# Shaping a helical minibinder against an AraC-type DNA-binding protein

The target was an AraC-type DNA-binding protein, possibly just one domain of it: MRVVHDHIVALKEFIEGHLDETLSISVIADNYCVSISTLRKQFKKQYSIPLYKFILKQRMERAMLMLKERRHSITDISLMVGYNDLSNFTHAFTNYFGATPSCIVKNFDETAK

The starting binder was 86 residues long: MSEEERRIVEMMERSREEIREGLRRLGAGEITAEEMLRELDRIQEESARLFLQGAPPLPEREELLDFLEKIDDLLDPVAEIEEAAQ

A model of the two together, with the target as the first chain:
């Protein structure tokens, strides 16, 4: 199987499995031997979402799941989804979900059944 | 505003001017659509890298995301011009 579709599916799976690493679109493009322009265009066409928004979405949704599992500190979760600074993670999370990570943990503890 | 926030704002201001000038030159026939796409790709890559690293909040919080969305809105029509020229 060898169509643009196949390596874009592989890219999506790579992103989903490597959120805890610093991602560079140029490094990803190099790994798949395509230009950055081609990679972005093909990804957006295939999935109807810009690549950078997809990465943000995956990071935020993974962080939410991990907060609800309550097996890791908020600091550890931020690193595990690819943030180098807790403050930056907290801002991104709060902008995305409308509540802080601490608020989510507190609300889940009080009312989850 | 922190020094990192200032650097990001300055980068966006320079990039906005580069885009404005590039679009003027594209419309005047001074550069090709392919040349404009390369410039937009460079600017978007830098901006996306900062956004994904969790750059500190800007005064209006979503300013970097808004900038990325404006760049993304430009990529499709310029790419269509470039494809038609090939």
């Amino acid at each position: 199987m060898r169509v643009v579709h196949d390596h874009i599916v592989a890219l999506k799976e790579f992103i989903e499995g490597h959120l805890d690493e610093t991602l560079s679109i140029s490094v990803i493009a190099d790994n798949y031997c395509v230009s950055i322009s081609t990679l972005r265009k093909q990804f957006k066409k295939q999935y109807s979402i810009p690549l950078y928004k997809f990465i943000l979405k995956q990071r935020m949704e993974r962080a939410m799941l991990m907060l609800k599992e309550r097996r890791h500190s908020i600091t550890d979760i931020s690193l595990m989804v690819g943030y180098n600074d807790l403050s930056n993670f907290t801002h991104a999370f709060t902008n995305y979900f409308g509540a802080t990570p601490s608020c989510i943990v507190k609300n889940f503890d009080e009312t989850a059944k | 505003m922190s020094e990192e926030e200032r650097r990001i704002v300055e980068m966006m201001e320079r990039s906005r001017e580069e885009i404005r000038e590039g679009l003027r030159r594209l419309g005047a026939g001074e550069i090709t659509a392919e040349e404009m796409l390369r410039e937009l790709d460079r600017i978007q890559e830098e901006s996306a890298r900062l956004f994904l690293q969790g750059a500190p909040p800007l005064p209006e919080r979503e300013e970097l995301l808004d900038f990325l969305e404006k760049i993304d809105d430009l990529l499709d029509p310029v790419a269509e011009i470039e494809e038609a020229a090939q």

The site was mostly helical. On the target, Tyr52, Ile55 and Leu56 formed a hydrophobic patch, flanked by basic residues including Arg40, Lys44, Lys53 and Arg59, with Asn88 and His91 on a further helix. The starting binder laid Phe51, Leu52 and Leu68 against the patch, while its Asp41, Glu69 and Asp72 paired with target Arg40, Lys53 and Lys44, respectively.

All structures and binding outcomes here came from computation, and none was measured. Each variant carried a single substitution and was compared with the incumbent, the best design up to that point.

## Phe51 to Met

Replacing Phe51 with Met was predicted to be harmful. In the binder's second helix, the phenyl ring had rested against target Tyr52 and Leu56, whereas the Met variant could not be placed on the target with confidence. A flexible thioether probably made a poor substitute for a broad, rigid ring.

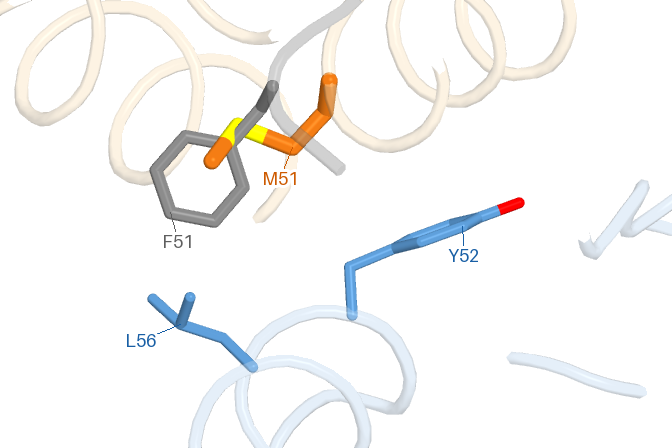
Phe51 to Met beside target Tyr52 and Leu56, with the old side chain in gray, the new one in orange and target residues in blue. Here and below, any dashes link polar atoms that lie close in one sampled model; some don't hold up in repeat predictions, and the text doesn't count them.

## Leu52 to Tyr

Tyr in place of the neighbouring Leu52 was also predicted to be harmful. The leucine had touched target Tyr52, Ile55 and Leu56, and its backbone had hydrogen-bonded to Arg59. No reliable binding arrangement emerged with Tyr, whose long, flat side chain may not have fitted where a compact, branched one did.

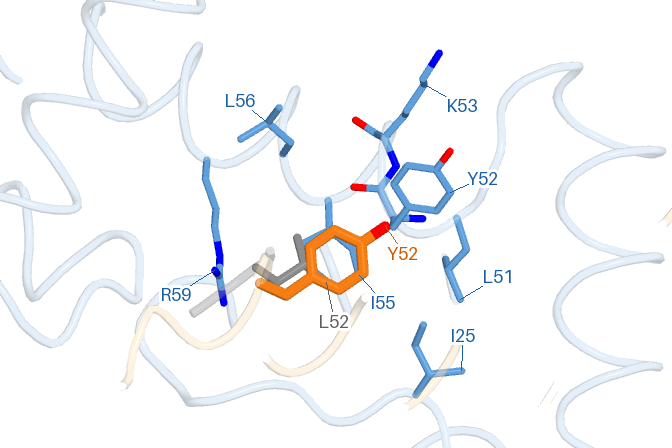
Leu52 to Tyr, overlaid on the earlier pose, among target residues including Tyr52, Ile55, Leu56 and Arg59.

## Gln44 to Met

Changing Gln44, earlier in the same helix, to Met was predicted to be helpful. Gln had both hydrogen-bonded to target Arg40 and lain against it. Met gave up the hydrogen bond, kept the packing and reached target Tyr52 as well. Arginine has a hydrocarbon stem, and covering nonpolar surface here was apparently worth more than the polar contact. This variant became the incumbent.

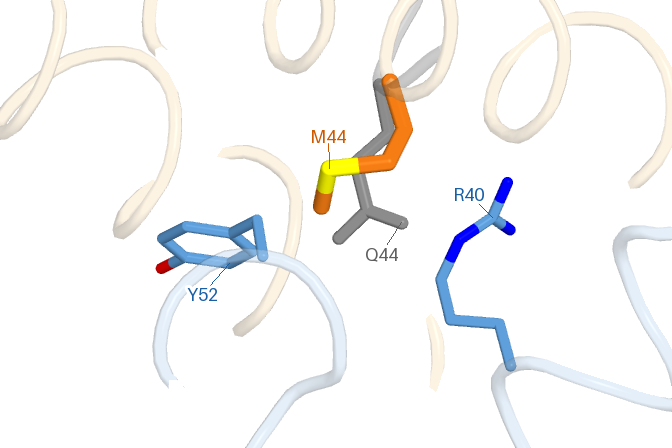
Gln44 to Met with target Arg40 and Tyr52.

## Arg61 to Leu

The prediction for Arg61 to Leu, in the third helix, was that it was helpful. Neither side chain made a lasting contact with the target, but the binder moved. Its Leu65 came onto target Tyr52, Asp66 paired with target Lys53, and Glu69 with target Lys44. Meanwhile binder Met44 and Leu68 left Tyr52, and Pro57 left target His91.

The effect was presumably indirect, through the binder's own packing or the removal of a positive charge near a basic surface. Leu61 was carried forward alongside Met44.

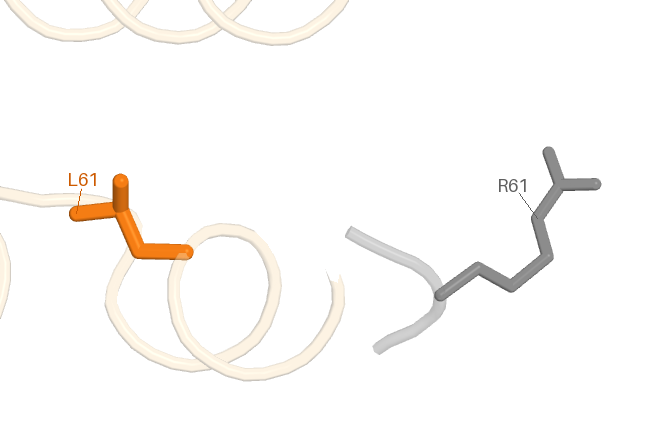
Arg61 to Leu, with the old binder overlaid on the new pose and no target residue near enough to show.

## Ala48 to Pro

Proline at Ala48 was predicted to be very harmful. The alanine's methyl group had sat against target Tyr52, and with Pro the complex became uncertain. Proline lacks the amide hydrogen that a helix needs, so it probably distorted the second helix at a point of close approach.

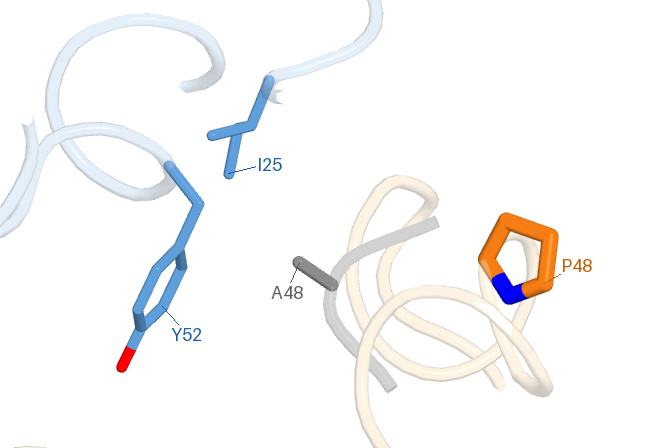
Ala48 to Pro, overlaid on the earlier pose, near target Ile25 and Tyr52.

## Leu65 to Met

Exchanging Leu65 for Met was predicted to be harmless, though no improvement. From the third helix, Met leaned on target Tyr52 as Leu had, and binder Met44 regained its contact with that ring. Either nonpolar side chain seemed adequate, and the incumbent kept Leu.

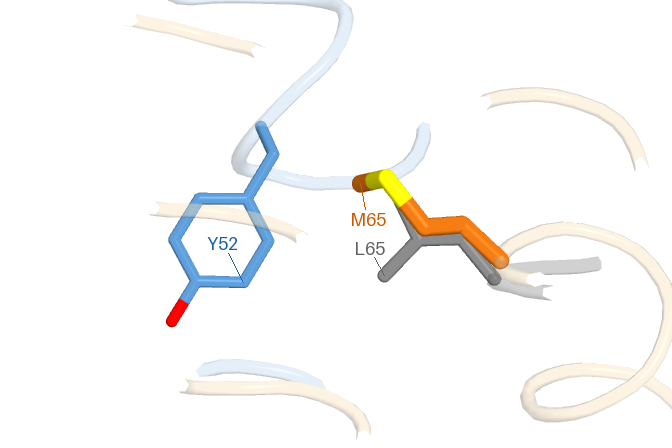
Leu65 to Met against target Tyr52.

## Ala48 to Gln

Ala48 to Gln came out as very harmful in the prediction. Gln still touched target Tyr52 and extended to Ile25, but the binder was displaced, and its Leu52 came off target Tyr52 and Leu56. The backbone hydrogen bond to target Asn88 passed from binder Gln53 to Gly54, and Glu69 gained a salt bridge to target Arg40.

Gln is comfortable in helices, so the likelier problem was room: the small alanine probably let the neighbouring leucine seat properly.

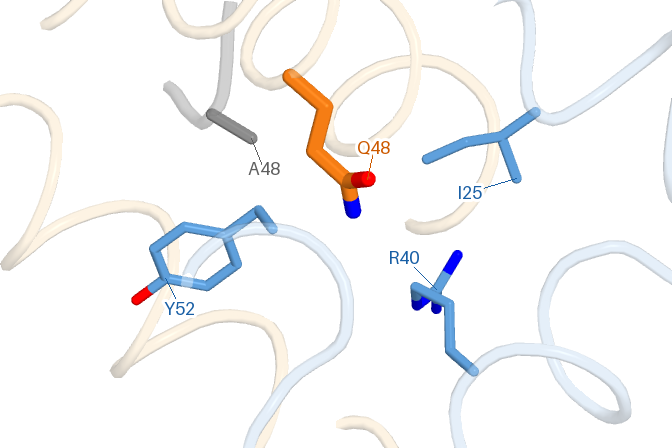
Ala48 to Gln with target Ile25, Arg40 and Tyr52.

## Leu52 to Arg

Putting Arg at binder position 52 was predicted to be severely harmful. In the incumbent, Leu52 still covered target Tyr52, Ile55 and Leu56, with its backbone now bonded to Tyr83. The Arg variant had no convincing placement. A long, charged side chain is costly to bury, and nearby target Arg59 may have repelled it.

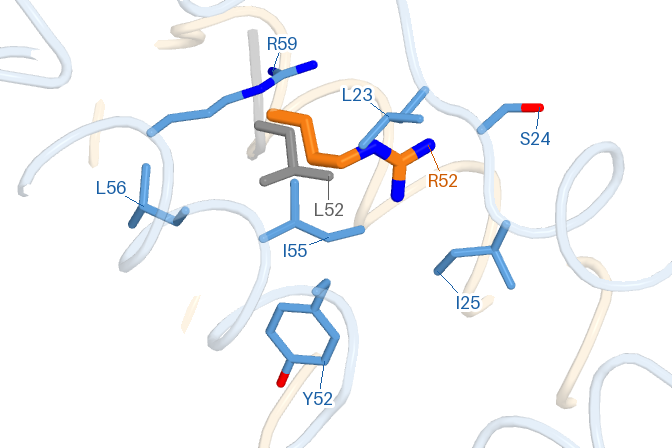
Leu52 to Arg, overlaid on the earlier pose, among target residues including Tyr52, Ile55, Leu56 and Arg59.

## Leu52 to Gln

Leu52 to Gln was predicted to be harmful, if less so than Arg. The leucine's packing on the hydrophobic patch disappeared, leaving Gln with only a backbone hydrogen bond, to target Arg59 instead of Tyr83. Binder Gln53 also lost its bond to target Asn88. Since Gln is close to Leu in size, bulk alone seemed insufficient here without a nonpolar surface.

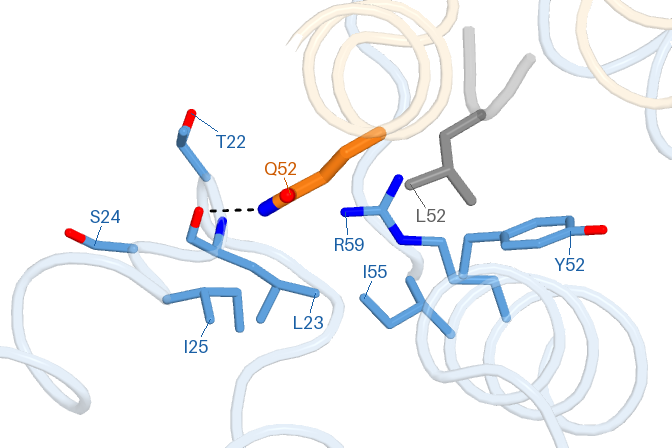
Leu52 to Gln among target residues including Ile25, Tyr52, Ile55 and Arg59.

## Leu65 to Glu

Substituting Glu for Leu65 was predicted to be strongly harmful. Glu kept a contact with target Tyr52 and added a salt bridge to Arg40, but the binder shifted. Its Asp66 and Asp73 lost their salt bridges to target Lys53 and Lys44, and Glu69 no longer rested on Tyr52. Given the tolerance of Met, this position appeared to need a nonpolar side chain, even with basic partners within reach.

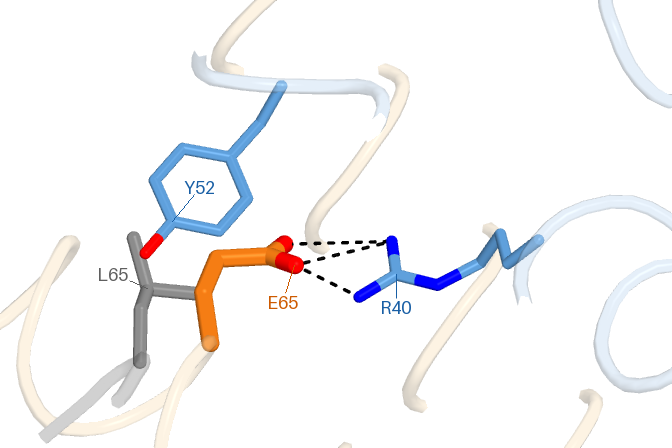
Leu65 to Glu with target Arg40 and Tyr52.

## Gln53 to Leu

At the end of the second helix, Gln53 to Leu was predicted to be very harmful. The glutamine had hydrogen-bonded to target Asn88 through its backbone, and the Leu variant yielded no trustworthy complex. Leu has the same backbone groups, so that contact did not directly explain the result. The side chain may have influenced how the helix ended.

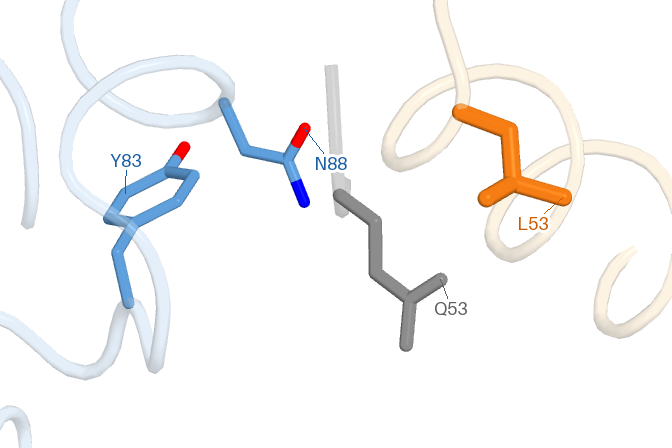
Gln53 to Leu, overlaid on the earlier pose, near target Tyr83 and Asn88.

## Gln53 to Pro

Gln53 to Pro was likewise predicted to be very harmful. The bond to target Asn88 vanished, and Pro lay against target Thr22 and Arg59 as the binder moved. Binder Leu52 lost target Leu56, despite new contacts from the Asp66 backbone to target Tyr52 and from Glu69 to target Arg40. Proline's constrained backbone plausibly reshaped the helix end beside Leu52.

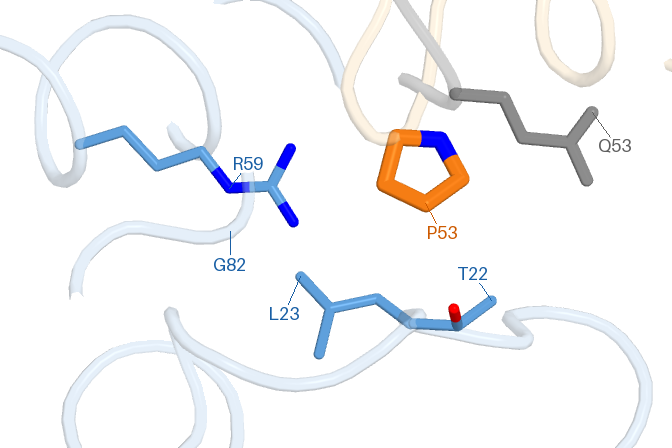
Gln53 to Pro, with the old binder overlaid on the new pose, near target Thr22, Leu23, Arg59 and Gly82.

## Gly54 to Ser

In the following loop, Gly54 to Ser was predicted to be harmful. Gly had only grazed target Asn88, His91 and Ala92, and Ser brushed Asn88 alone. Such faint contacts explained little. Glycine can adopt backbone angles that other residues find difficult, which may have mattered in this turn.

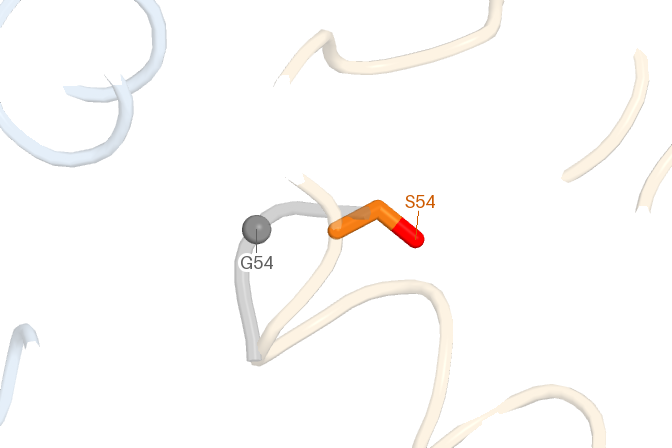
Gly54 to Ser, with the old binder overlaid on the new pose and no target residue within drawing range.

## Glu62 to Pro

Replacing Glu62 with Pro was predicted to be highly harmful. This third-helix glutamate had formed a salt bridge with target Lys53, and the Pro variant could not be docked dependably. The substitution removed a negative charge and probably strained the helix too, and the two effects could not be separated.

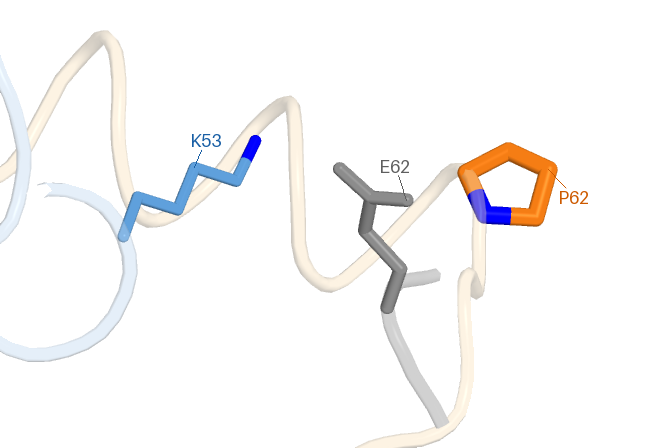
Glu62 to Pro, overlaid on the earlier pose, beside target Lys53.

## Leu68 to Met

Leu68 to Met, further along the third helix, was predicted to be helpful. Leu68 had been off the target since the Arg61 substitution, and Met made no persistent contact either, so the interface offered no explanation. Better packing within the binder was one possibility. Met68 joined Met44 and Leu61 in the incumbent.

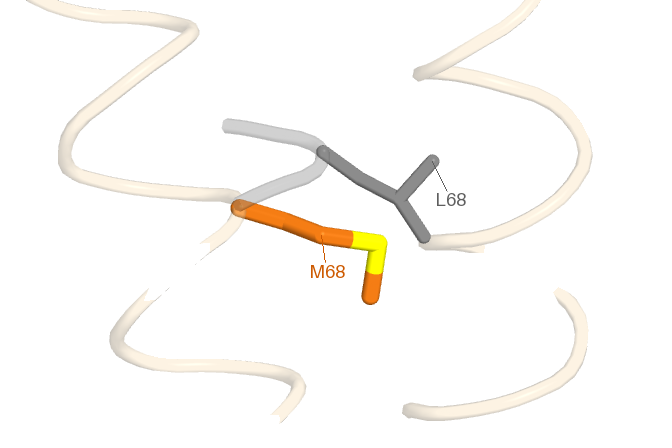
Leu68 to Met, with no target residue close enough to appear.

## Met44 to Tyr

Tyr in place of Met44 was predicted to be harmless, without any real gain. Met had rested on target Arg40, while Tyr covered both Arg40 and Tyr52. Elsewhere, binder Glu69 traded its packing on Tyr52 for a salt bridge to Arg40, and Asp72 lost its pairing with target Lys41. The position evidently had room for a ring, but the gains and losses seemed to cancel, and Met stayed.

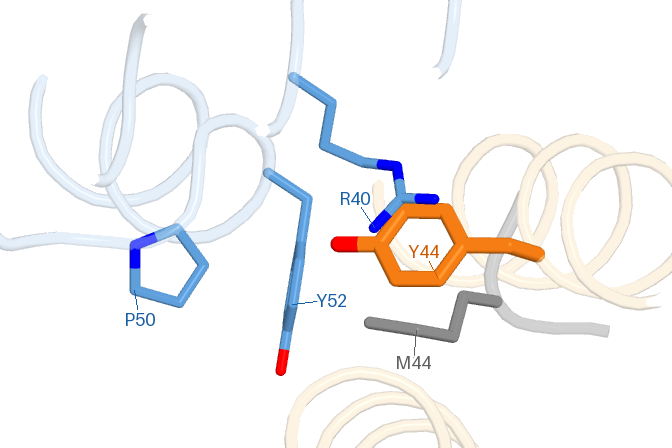
Met44 to Tyr with target Arg40, Pro50 and Tyr52.

## Leu52 to Phe

For Leu52 to Phe, the predicted effect was very harmful. Phe kept target Tyr52 and Ile55 and the backbone bond to Arg59, but exchanged Leu56 for Ile25 and lost the bond to Tyr83. As the binder shifted, its Gln53 and Leu58 left target Asn88 and Ala92, respectively. Binder Asp66 gained a backbone bond to Tyr52, and Glu69 a salt bridge to target Arg40.

Hydrophobicity alone was therefore not enough. Together with Tyr, Arg and Gln, this suggested a site that needed leucine's shape as well as its nonpolar character.

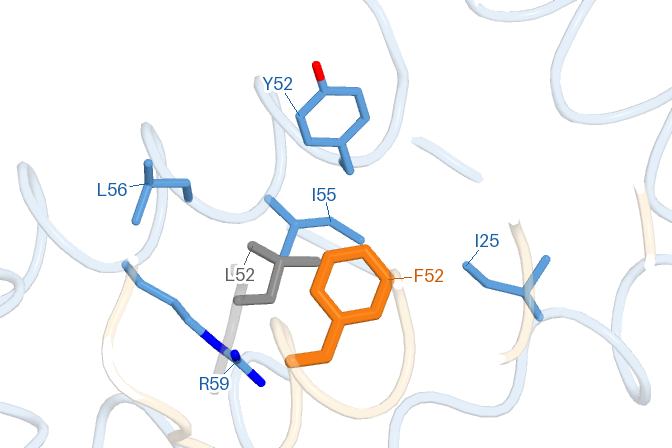
Leu52 to Phe with target Ile25, Tyr52, Ile55, Leu56 and Arg59.

## Gln53 to Glu

Converting Gln53 to Glu was predicted to be very harmful. Glu lay against target Thr22 and gave up the backbone bond to Asn88, which binder Gly54 took over. The Asp66 backbone gained a bond to target Tyr52, but binder Leu52 again lost target Leu56. With Leu and Pro also unfavorable, the neutral amide may have helped hold this helix end in place, although the contacts did not show how.

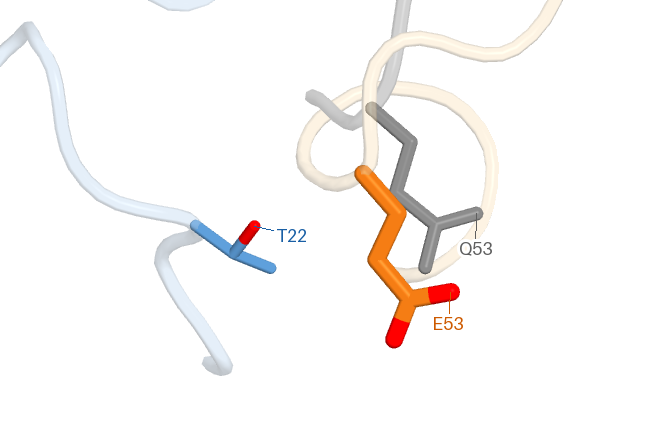
Gln53 to Glu, with the old binder overlaid on the new pose, beside target Thr22.

## Glu62 to Thr

Thr at Glu62 was predicted to be markedly harmful. In this incumbent, Glu62 only skimmed target Asn95, and Thr held no stable contact, so direct interactions hardly accounted for the loss. Both Thr and Pro remove a negative charge near a basic target and suit a helix less well than Glu, and either factor could have contributed.

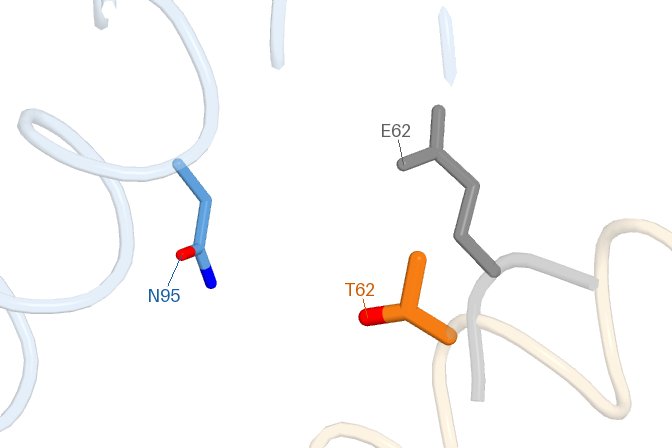
Glu62 to Thr near target Asn95.

## The resulting design

The best design overall combined Gln44 to Met, Arg61 to Leu and Leu68 to Met. It was predicted to bind far better than the starting design, and its interface was modelled with confidence.

Its sequence was: MSEEERRIVEMMERSREEIREGLRRLGAGEITAEEMLRELDRIMEESARLFLQGAPPLPELEELLDFMEKIDDLLDPVAEIEEAAQ

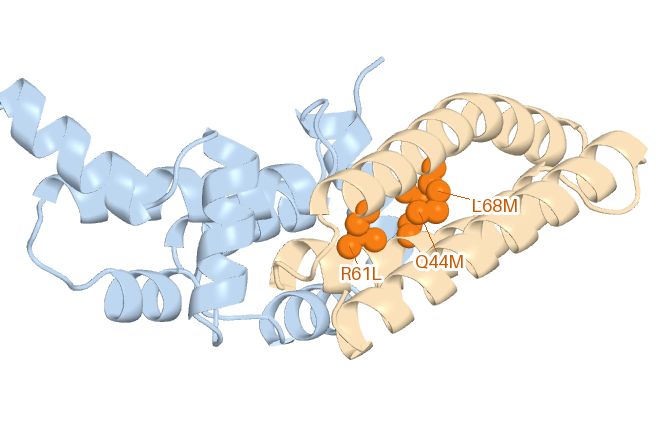
The final complex, with the target in pale blue, the binder in pale orange and the side chains that differ from the start as orange spheres.

## What the predictions favored for this target

The predictions favored close, nonpolar cover for target Tyr52, Ile55 and Leu56. On the binder, that meant a small Ala48, an aromatic Phe51, Leu in particular at 52, and Leu or Met at 65. Against target Arg40, Met or Tyr served at binder position 44. Gln53 and Gly54 were best retained near target Asn88, while binder Leu58 packed against target His91, Ala92 and Asn95.

Acidic side chains matched the basic rim. Binder Asp41 paired with target Arg40, Asp66 with Lys53, Glu69 and Asp73 with Lys44, Asp72 with Arg40 and Lys41, Asp76 with Lys41, and Glu80 with Lys45, though none of these acids was varied. The predictions also preferred Leu61, Glu62 and Met68 in the binder, despite their having little or no contact with the target in the final design.

The substitutions to avoid were proline in the interface helices, extra bulk at binder position 48, aromatic or polar residues at 52, and an acid at 65. A new salt bridge did not compensate when the substitution disturbed how the binder sat on the hydrophobic patch.